Interviewer: The target is a YopX protein domain-containing protein from Campylobacter concisus, with this sequence: MKFENFYKNVKTSKYFDKDSFIGQIVLNGIWYDDKYWRLEKDLLEIYDTYKCEVKIPRELFAGIVSILDVLIMYSTQELIFEKKSIKRPYLSLEFDPKERLEVISSYIFGIYDGDIRSVDFDYMEDL

The starting design is a 64-residue minibinder: MKKEKRKKFKKFLKKFWKKKRQTVKNLKKKPGLSKKKIKFIVRIIDVISSILLNLFIDLFFFED

Backbone model:
């Protein structure tokens, strides 16, 4: 299925997966960087697929909004953020993934001009 | 979708989430509320927020 990891991260999707990036945040309040990179990979593929199209499907649009809404609410529940697991990579990311997703979504929605690949993002080399 | 309409919707989202964050922040400052009650009320806010966001997405997509 195309964009499998994206749909696994949408709470209202029939493919929502408790082991996904968003699933672990909602269920356990745990932030897994490797699961974040899998989500981002699919978001970049969505961008590449629809960057020349007049509009994106409603389902993809709503899914991205759903993911951003979870991250906004999660960041206001500091008690959940204090819970860590041994599988959580330390916050070695040079930026807040919420801010990174806001930039990516702005390119997908066609709000920002130009190519997202011109942005100086650090990418995971291997998944 | 028209680029100007997408910009307006993104501005709406930023305002919507700013209000949502402030509401939760103010809730944490209210006297007499336990952390358990605050967590429960935040869940209710999250459900209402999700319903409203989907409604606005539908209006945005059908208003064109």
């Amino acid at each position: 299925m195309k964009f499998e990891n994206f749909y696994k991260n949408v709470k209202t999707s029939k493919y929502f997966d408790k082991d996904s990036f968003i699933g672990q945040i909602v269920l356990n309040g745990i932030w897994y960087d490797d699961k974040y990179w899998r989500l981002e990979k699919d978001l970049l593929e969505i961008y590449d697929t629809y960057k020349c199209e007049v509009k994106i499907p409603r389902e993809l649009f709503a899914g991205i909004v759903s993911i951003l809404d979870v991250l906004i609410m999660y960041s206001t529940q500091e008690l959940i953020f204090e819970k860590k697991s041994i599988k959580r990579p330390y916050l070695s990311l040079e930026f807040d993934p919420k801010e990174r997703l806001e930039v990516i979504s702005s390119y997908i929605f066609g709000i920002y001009d130009g190519d997202i690949r011109s942005v100086d993002f650090d990418y995971m080399e291997d998944l | 979708m028209k680029k100007e309409k997408r910009k307006k919707f993104k501005k709406f989202l930023k305002k919507f989430w700013k209000k949502k964050r402030q509401t939760v922040k103010n809730l944490k400052k209210k006297p007499g509320l336990s952390k358990k009650k605050i967590k429960f009320i935040v869940r209710i806010i999250d459900v209402i927020s999700s319903i409203l966001l989907n409604l606005f997405i539908d209006l945005f997509f059908f208003e064109d």

Where do they meet?

Designer: The binder's two helices lie along a helical stretch of the target, from Arg58 to Thr76, whose greasy side chains are interrupted by the charges of Arg58 and Asp69. The first binder helix also reaches target Phe109, Ile111 and Asp113. All structures and outcomes here come from computation, not measurement.

Interviewer: Each candidate is compared with the template, the best design so far. What happens when the binder takes p.Lys3Leu and p.Phe61Ala?

Designer: It scores below the template. Binder position 3 trades a salt bridge with target Asp113 for packing on Ile111. Alanine at binder position 61 loses the ring's contacts with target Arg58 and Phe61, although binder Phe62 now reaches that phenylalanine. Either loss could be responsible.

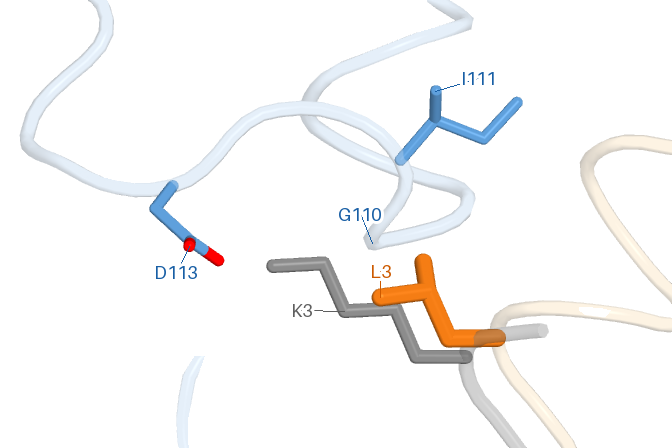
The p.Lys3Leu mutation near target Gly110, Ile111 and Asp113, with the old side chain gray, the new one orange and target residues blue. Throughout, dashed lines are the polar contacts of just the one model drawn; some don't hold up in repeat predictions, and the text doesn't count them.

Interviewer: And p.Ile57Tyr, in the second helix?

Designer: That also scores below. Binder Ile57 nestles among target Arg58, Phe61, Ala62 and Val65, whereas tyrosine keeps only Arg58 and Phe61. The binder shifts, and its Lys3 and Arg6 lose their polar links to the target. The ring is probably too bulky here.

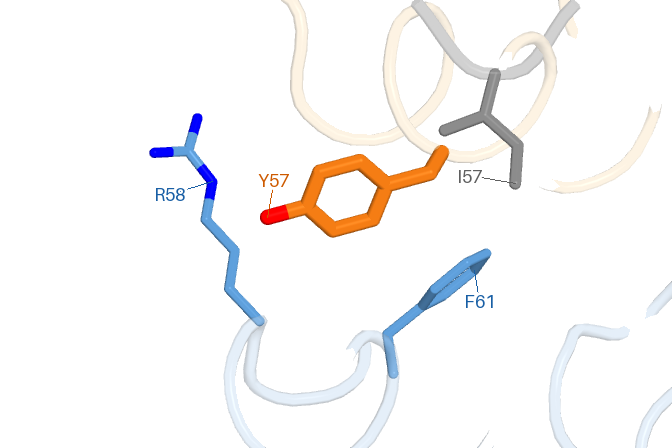
The p.Ile57Tyr mutation by target Arg58 and Phe61, with the old binder laid onto the new pose.

Interviewer: What about p.Leu13Tyr with p.Asp58Glu?

Designer: The pair scores far below the template. Binder Leu13 rests on target Val65 and binder Asp58 pairs with target Arg58, but the candidate cannot be placed reliably. Both replacements are larger, so crowding or a misplaced charge is plausible.

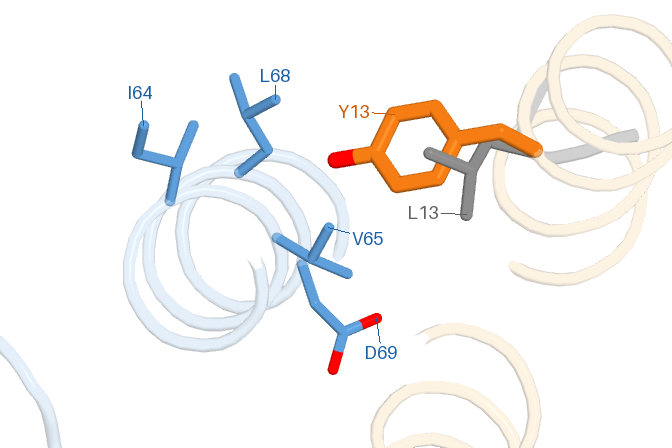
The p.Leu13Tyr mutation near target Val65, Leu68 and Asp69, laid onto the earlier pose.

Interviewer: How does p.Lys2Glu fare?

Designer: It scores about level, so the template stays. Neither side chain at this end of the binder holds a lasting target contact, which may be why reversing the charge matters little.

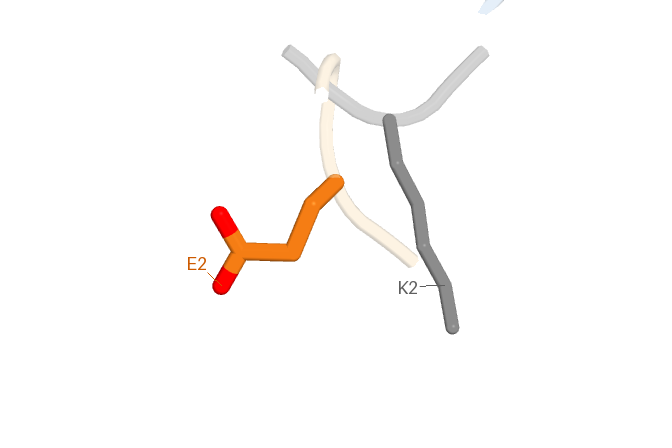
The p.Lys2Glu mutation, with no target residue close enough to draw.

Interviewer: Next, p.Leu53Glu and p.Asp58Thr?

Designer: Together they score far below, and the binder's position becomes uncertain. Its Leu53 lies against target Asp69, so glutamate would put acid beside acid. Threonine, meanwhile, cannot keep the salt bridge to target Arg58. Either could do the damage.

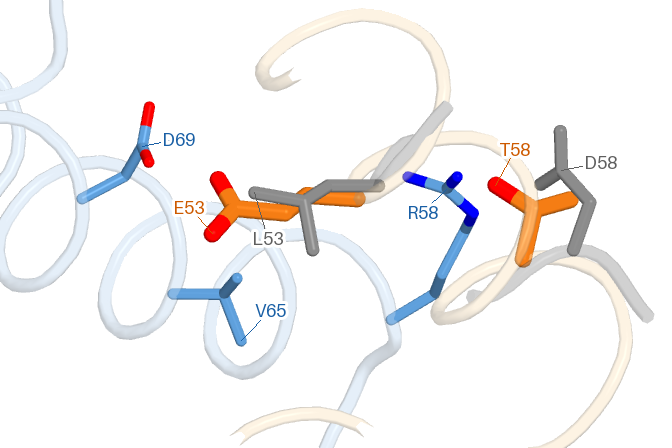
The p.Leu53Glu and p.Asp58Thr mutations near target Arg58, Val65 and Asp69, laid onto the earlier pose.

Interviewer: What do p.Arg21Lys and p.Asp46Asn do?

Designer: This candidate scores above the template and replaces it. Binder Lys21 packs against target Ile72 and Thr76, as the arginine does. Binder Asp46 has a salt bridge to target Lys11 but also sits near the negative Asp69. Neutral asparagine gives up both attraction and repulsion, and just grazes target Met73 and Gln77. Relieving the repulsion may help, though the two mutations cannot be separated.

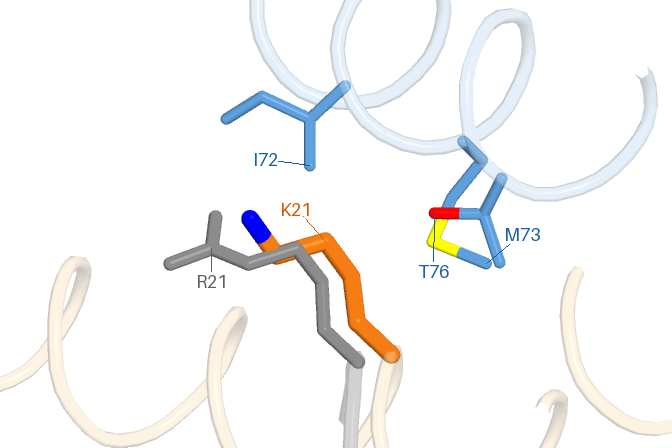
The p.Arg21Lys mutation beside target Ile72, Met73 and Thr76.

Interviewer: On that template, what of p.Phe61Ile with p.Phe62Tyr?

Designer: They score above it, and both are carried forward. Binder Phe61 covers target Pro57, Arg58 and Phe61, while the smaller isoleucine keeps only the phenylalanine. Binder position 62, previously without a stable contact, now lays its tyrosine against that whole patch and hydrogen-bonds to the backbone of target Ile56. Binder Met1 and Leu13 lose some packing. My reading is that isoleucine makes room for a ring that can both pack and bond, but the credit belongs to the pair.

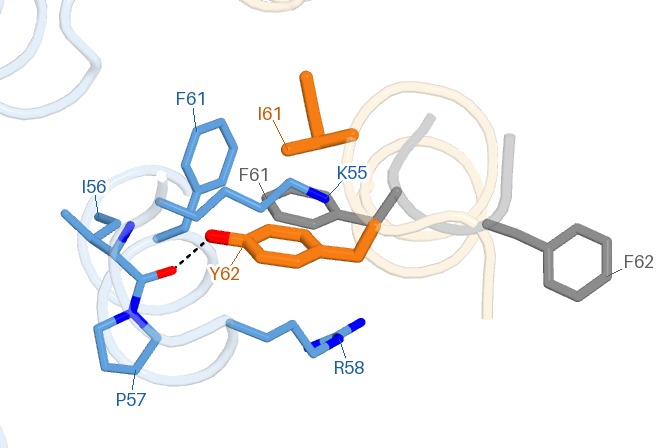
The p.Phe61Ile and p.Phe62Tyr mutations by target Ile56, Pro57, Arg58 and Phe61, with the old binder laid onto the new pose.

Interviewer: And p.Val42Ile?

Designer: It scores much the same and is not kept. In this template, binder Val42 has no firm hold on the target, and the extra carbon only brushes target Gln77, apparently too lightly to matter.

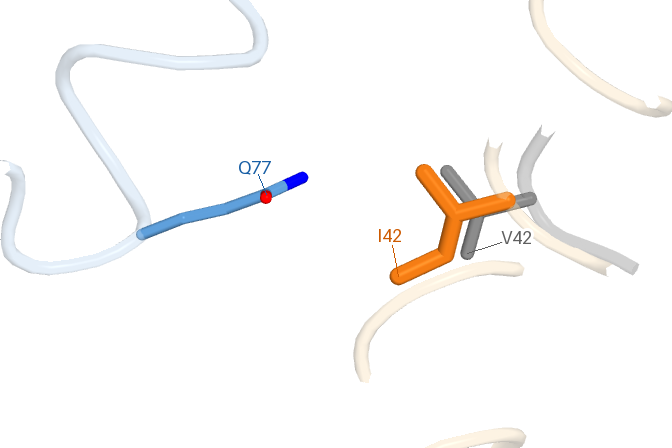
The p.Val42Ile mutation near target Gln77.

Interviewer: How about p.Lys20Gln with p.Ile57Gln?

Designer: That scores far below, with no dependable binding arrangement. Binder Lys20 forms a salt bridge with target Asp69 and leans on Met73, and glutamine removes its charge. At binder position 57, glutamine would push a polar amide toward target Phe61, Ala62 and Val65. Both look costly.

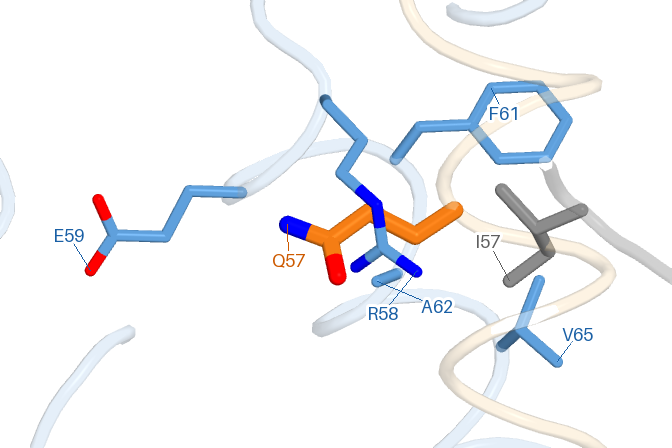
The p.Ile57Gln mutation near target Arg58, Phe61, Ala62 and Val65, laid onto the earlier pose.

Interviewer: What comes of p.Lys10Gln and p.Val42His?

Designer: They score far below the template, and the prediction cannot settle on a complex. Binder Lys10 hydrogen-bonds to target Ser106 and Tyr112 and packs on Ile111, which a shorter glutamine might not manage. Val42 has no regular target partner, but a bulky histidine there could still interfere.

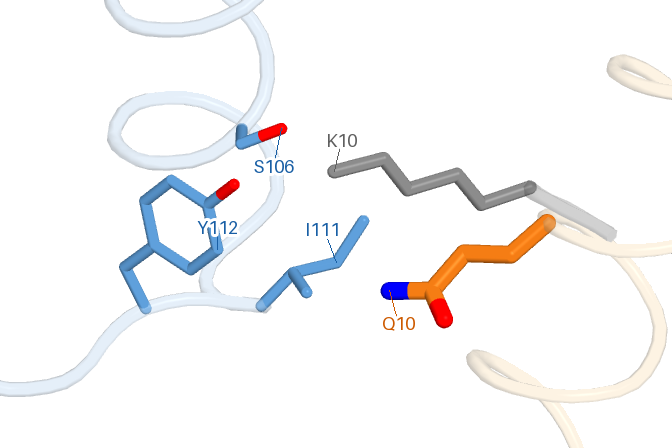
The p.Lys10Gln mutation near target Ser106, Ile111 and Tyr112, laid onto the earlier pose.

Interviewer: And p.Lys10Val with p.Lys20Ile?

Designer: Again the candidate scores far below and cannot be positioned with confidence. Hydrocarbon side chains can supply neither binder Lys10's hydrogen bonds nor binder Lys20's salt bridge to target Asp69. This pair alone does not say which matters more.

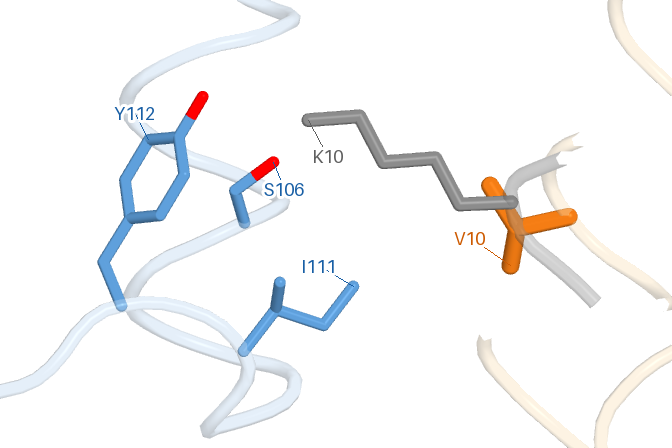
The p.Lys10Val mutation near target Ser106, Ile111 and Tyr112, laid onto the earlier pose.

Interviewer: What about p.Asn54Met with p.Tyr62Glu?

Designer: Those score far below, leaving the pose in doubt. Binder Asn54 hydrogen-bonds with target Arg58, and methionine lacks its polar amide. Glutamate at binder position 62 removes the ring that covers target Pro57, Arg58 and Phe61. Both weaken the same region, so I cannot divide the blame.

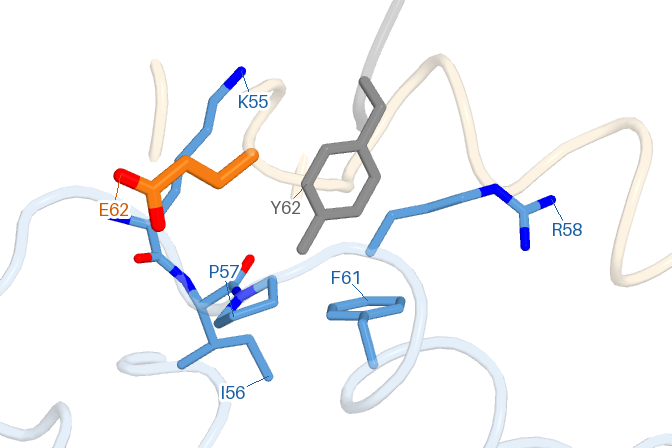
The p.Tyr62Glu mutation near target Ile56, Pro57, Arg58 and Phe61, laid onto the earlier pose.

Interviewer: How does p.Phe60Met do?

Designer: It scores above the template and becomes the new one. Neither residue at binder position 60 stays in touch with the target, so the contacts do not explain the gain. A flexible methionine might sit better within the binder itself, but that is a guess.

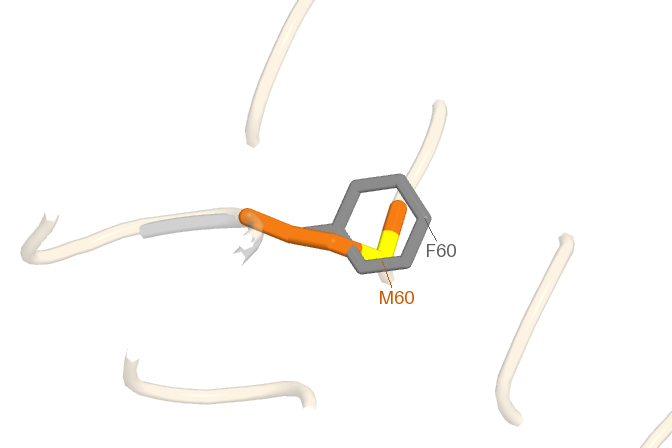
The p.Phe60Met mutation, with no target residue near enough to show.

Interviewer: Then p.Lys2Glu together with p.Lys20Gln?

Designer: The combination scores far below, with no trustworthy pose. Binder Lys2 is free of the target, and the same swap alone makes little difference on the starting design. That points toward binder Lys20 and the loss of its salt bridge with target Asp69.

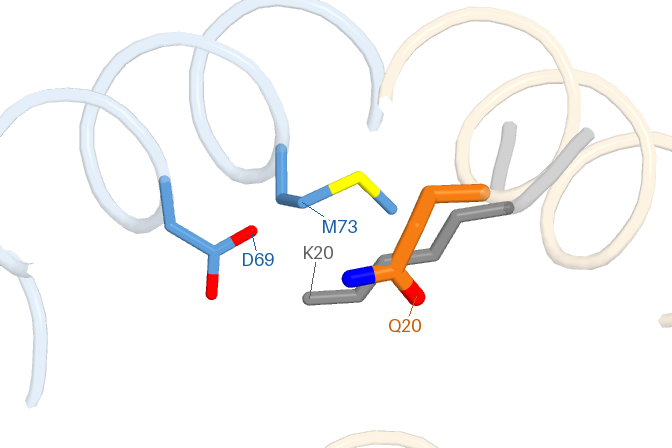
The p.Lys20Gln mutation near target Asp69 and Met73, laid onto the earlier pose.

Interviewer: And p.Ser50Asp with p.Asn54Gln?

Designer: They score about even with the template, which stays. Binder Ser50 only skims target Thr12, while aspartate gains a salt bridge to target Lys11 at the price of approaching Asp69. Binder Gln54 retains the hydrogen bonding to target Arg58. The gains and costs may cancel.

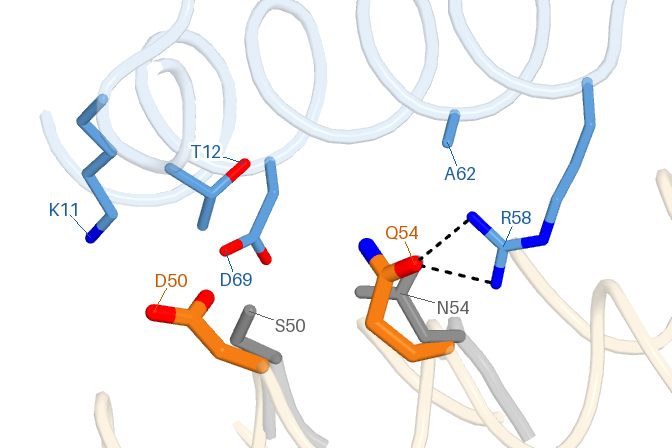
The p.Ser50Asp and p.Asn54Gln mutations near target Lys11, Thr12, Arg58, Ala62 and Asp69.

Interviewer: What does p.Asn54Gln do alone?

Designer: It scores far below, and the binder no longer docks convincingly. Glutamine carries the same amide as asparagine on a longer arm, so the fit against target Arg58 may be sensitive to length. Binder Asp50 seems to compensate in the previous candidate, perhaps through its link to target Lys11.

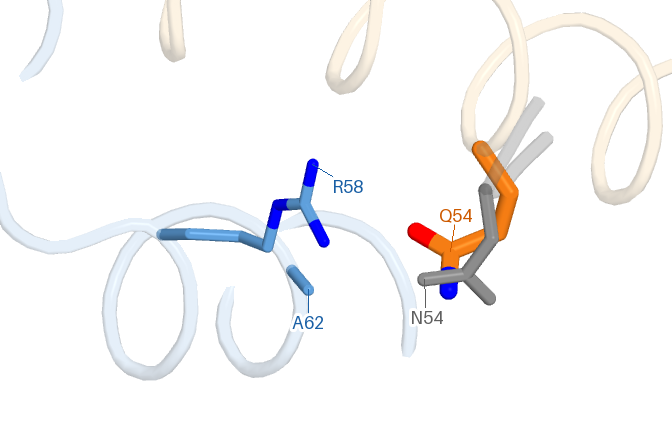
The p.Asn54Gln mutation near target Arg58 and Ala62, laid onto the earlier pose.

Interviewer: How about p.Lys2Glu with p.Lys10Val?

Designer: That scores on a par with the template and is not adopted. Binder Val10 loses the hydrogen bond to target Ser106 but keeps Ile111 and adds packing on Phe109. Binder Glu2 now touches target Val54 and Lys55, and binder Lys3 bonds to the backbone of target Gly110. These contacts may offset the loss. Since valine is tolerated here, p.Lys20Ile becomes the likelier culprit in its earlier pairing with p.Lys10Val.

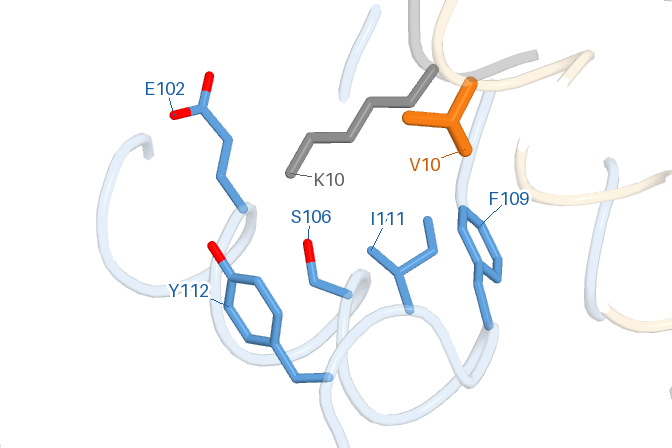
The p.Lys10Val mutation near target Ser106, Phe109, Ile111 and Tyr112.

Interviewer: And p.Lys2Glu by itself on this template?

Designer: It scores roughly the same, so nothing is carried forward. Unlike the lysine, binder Glu2 rests against target Lys55, and binder Val24 picks up target Thr76, with no evident benefit. This strengthens the case that p.Lys20Gln causes the drop when those two mutations are combined.

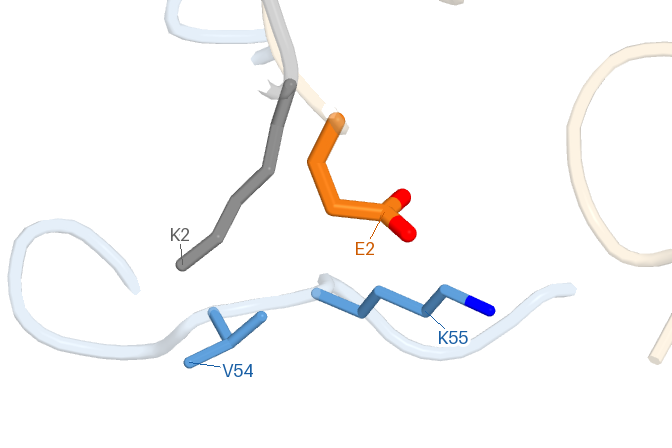
The p.Lys2Glu mutation beside target Val54 and Lys55.

Interviewer: What happens with p.Lys28Leu and p.Asn54Gln?

Designer: The pair scores far below the template. Leucine loses binder Lys28's faint contact with target Gln77 and Glu78. Binder Gln54 keeps a hydrogen bond to target Arg58 but loses the one involving the backbone, and the binder shifts. Because p.Asn54Gln does so poorly alone, it could account for the result.

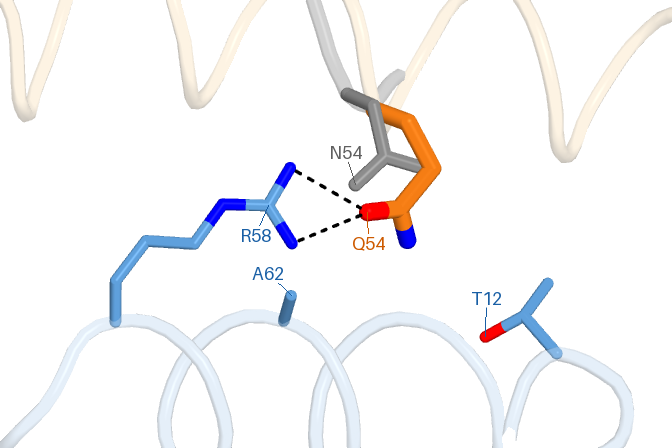
The p.Asn54Gln mutation near target Thr12, Arg58 and Ala62.

Interviewer: Which design is best overall?

Designer: The one carrying p.Arg21Lys, p.Asp46Asn, p.Phe60Met, p.Phe61Ile and p.Phe62Tyr. It scores far above the start, and its interface is predicted with confidence. Its sequence is: MKKEKRKKFKKFLKKFWKKKKQTVKNLKKKPGLSKKKIKFIVRIINVISSILLNLFIDLMIYED

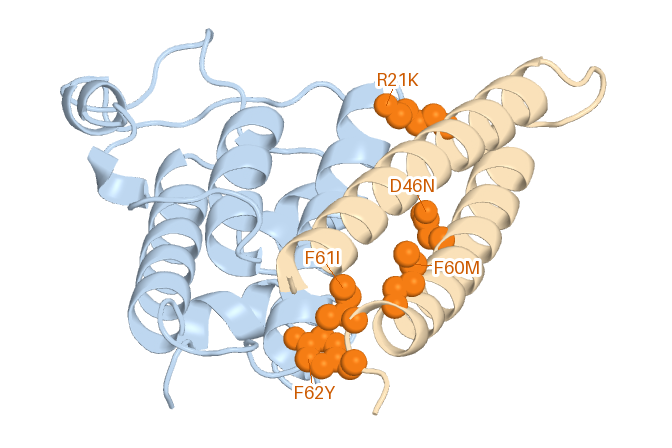
The final complex, with the target pale blue, the binder pale orange and side chains that differ from the start as orange spheres.

Interviewer: So what does this target want from a binder?

Designer: The predictions favor close packing along the target's helix, with complementary charges at Arg58 and Asp69. Around target Arg58 and Phe61, that means a compact hydrophobic residue at binder position 57, a short amide at 54 and aspartate at 58, although changes at 58 only appear in pairs. Binder Ile61 and Tyr62 work together to cover this patch and reach the target's backbone.

Near target Asp69, the favored design has a positive Lys20, with Trp17 both packing and hydrogen-bonding, and Leu53 and Lys21 covering the surface nearby. Binder Lys3, Arg6, Lys7 and Lys10 hold the region around target Ile111, though position 10 can take valine alongside Glu2. Methionine is preferred to phenylalanine at binder position 60, for reasons the interface does not reveal.

The predictions argue against a bulky ring at binder position 57, removing the charge at 20, or lengthening 54 without a compensating change. Polar replacements for the hydrophobic residues at 53 and 57 also look risky, and an acid placed near target Asp69 calls for caution even when it can reach Lys11.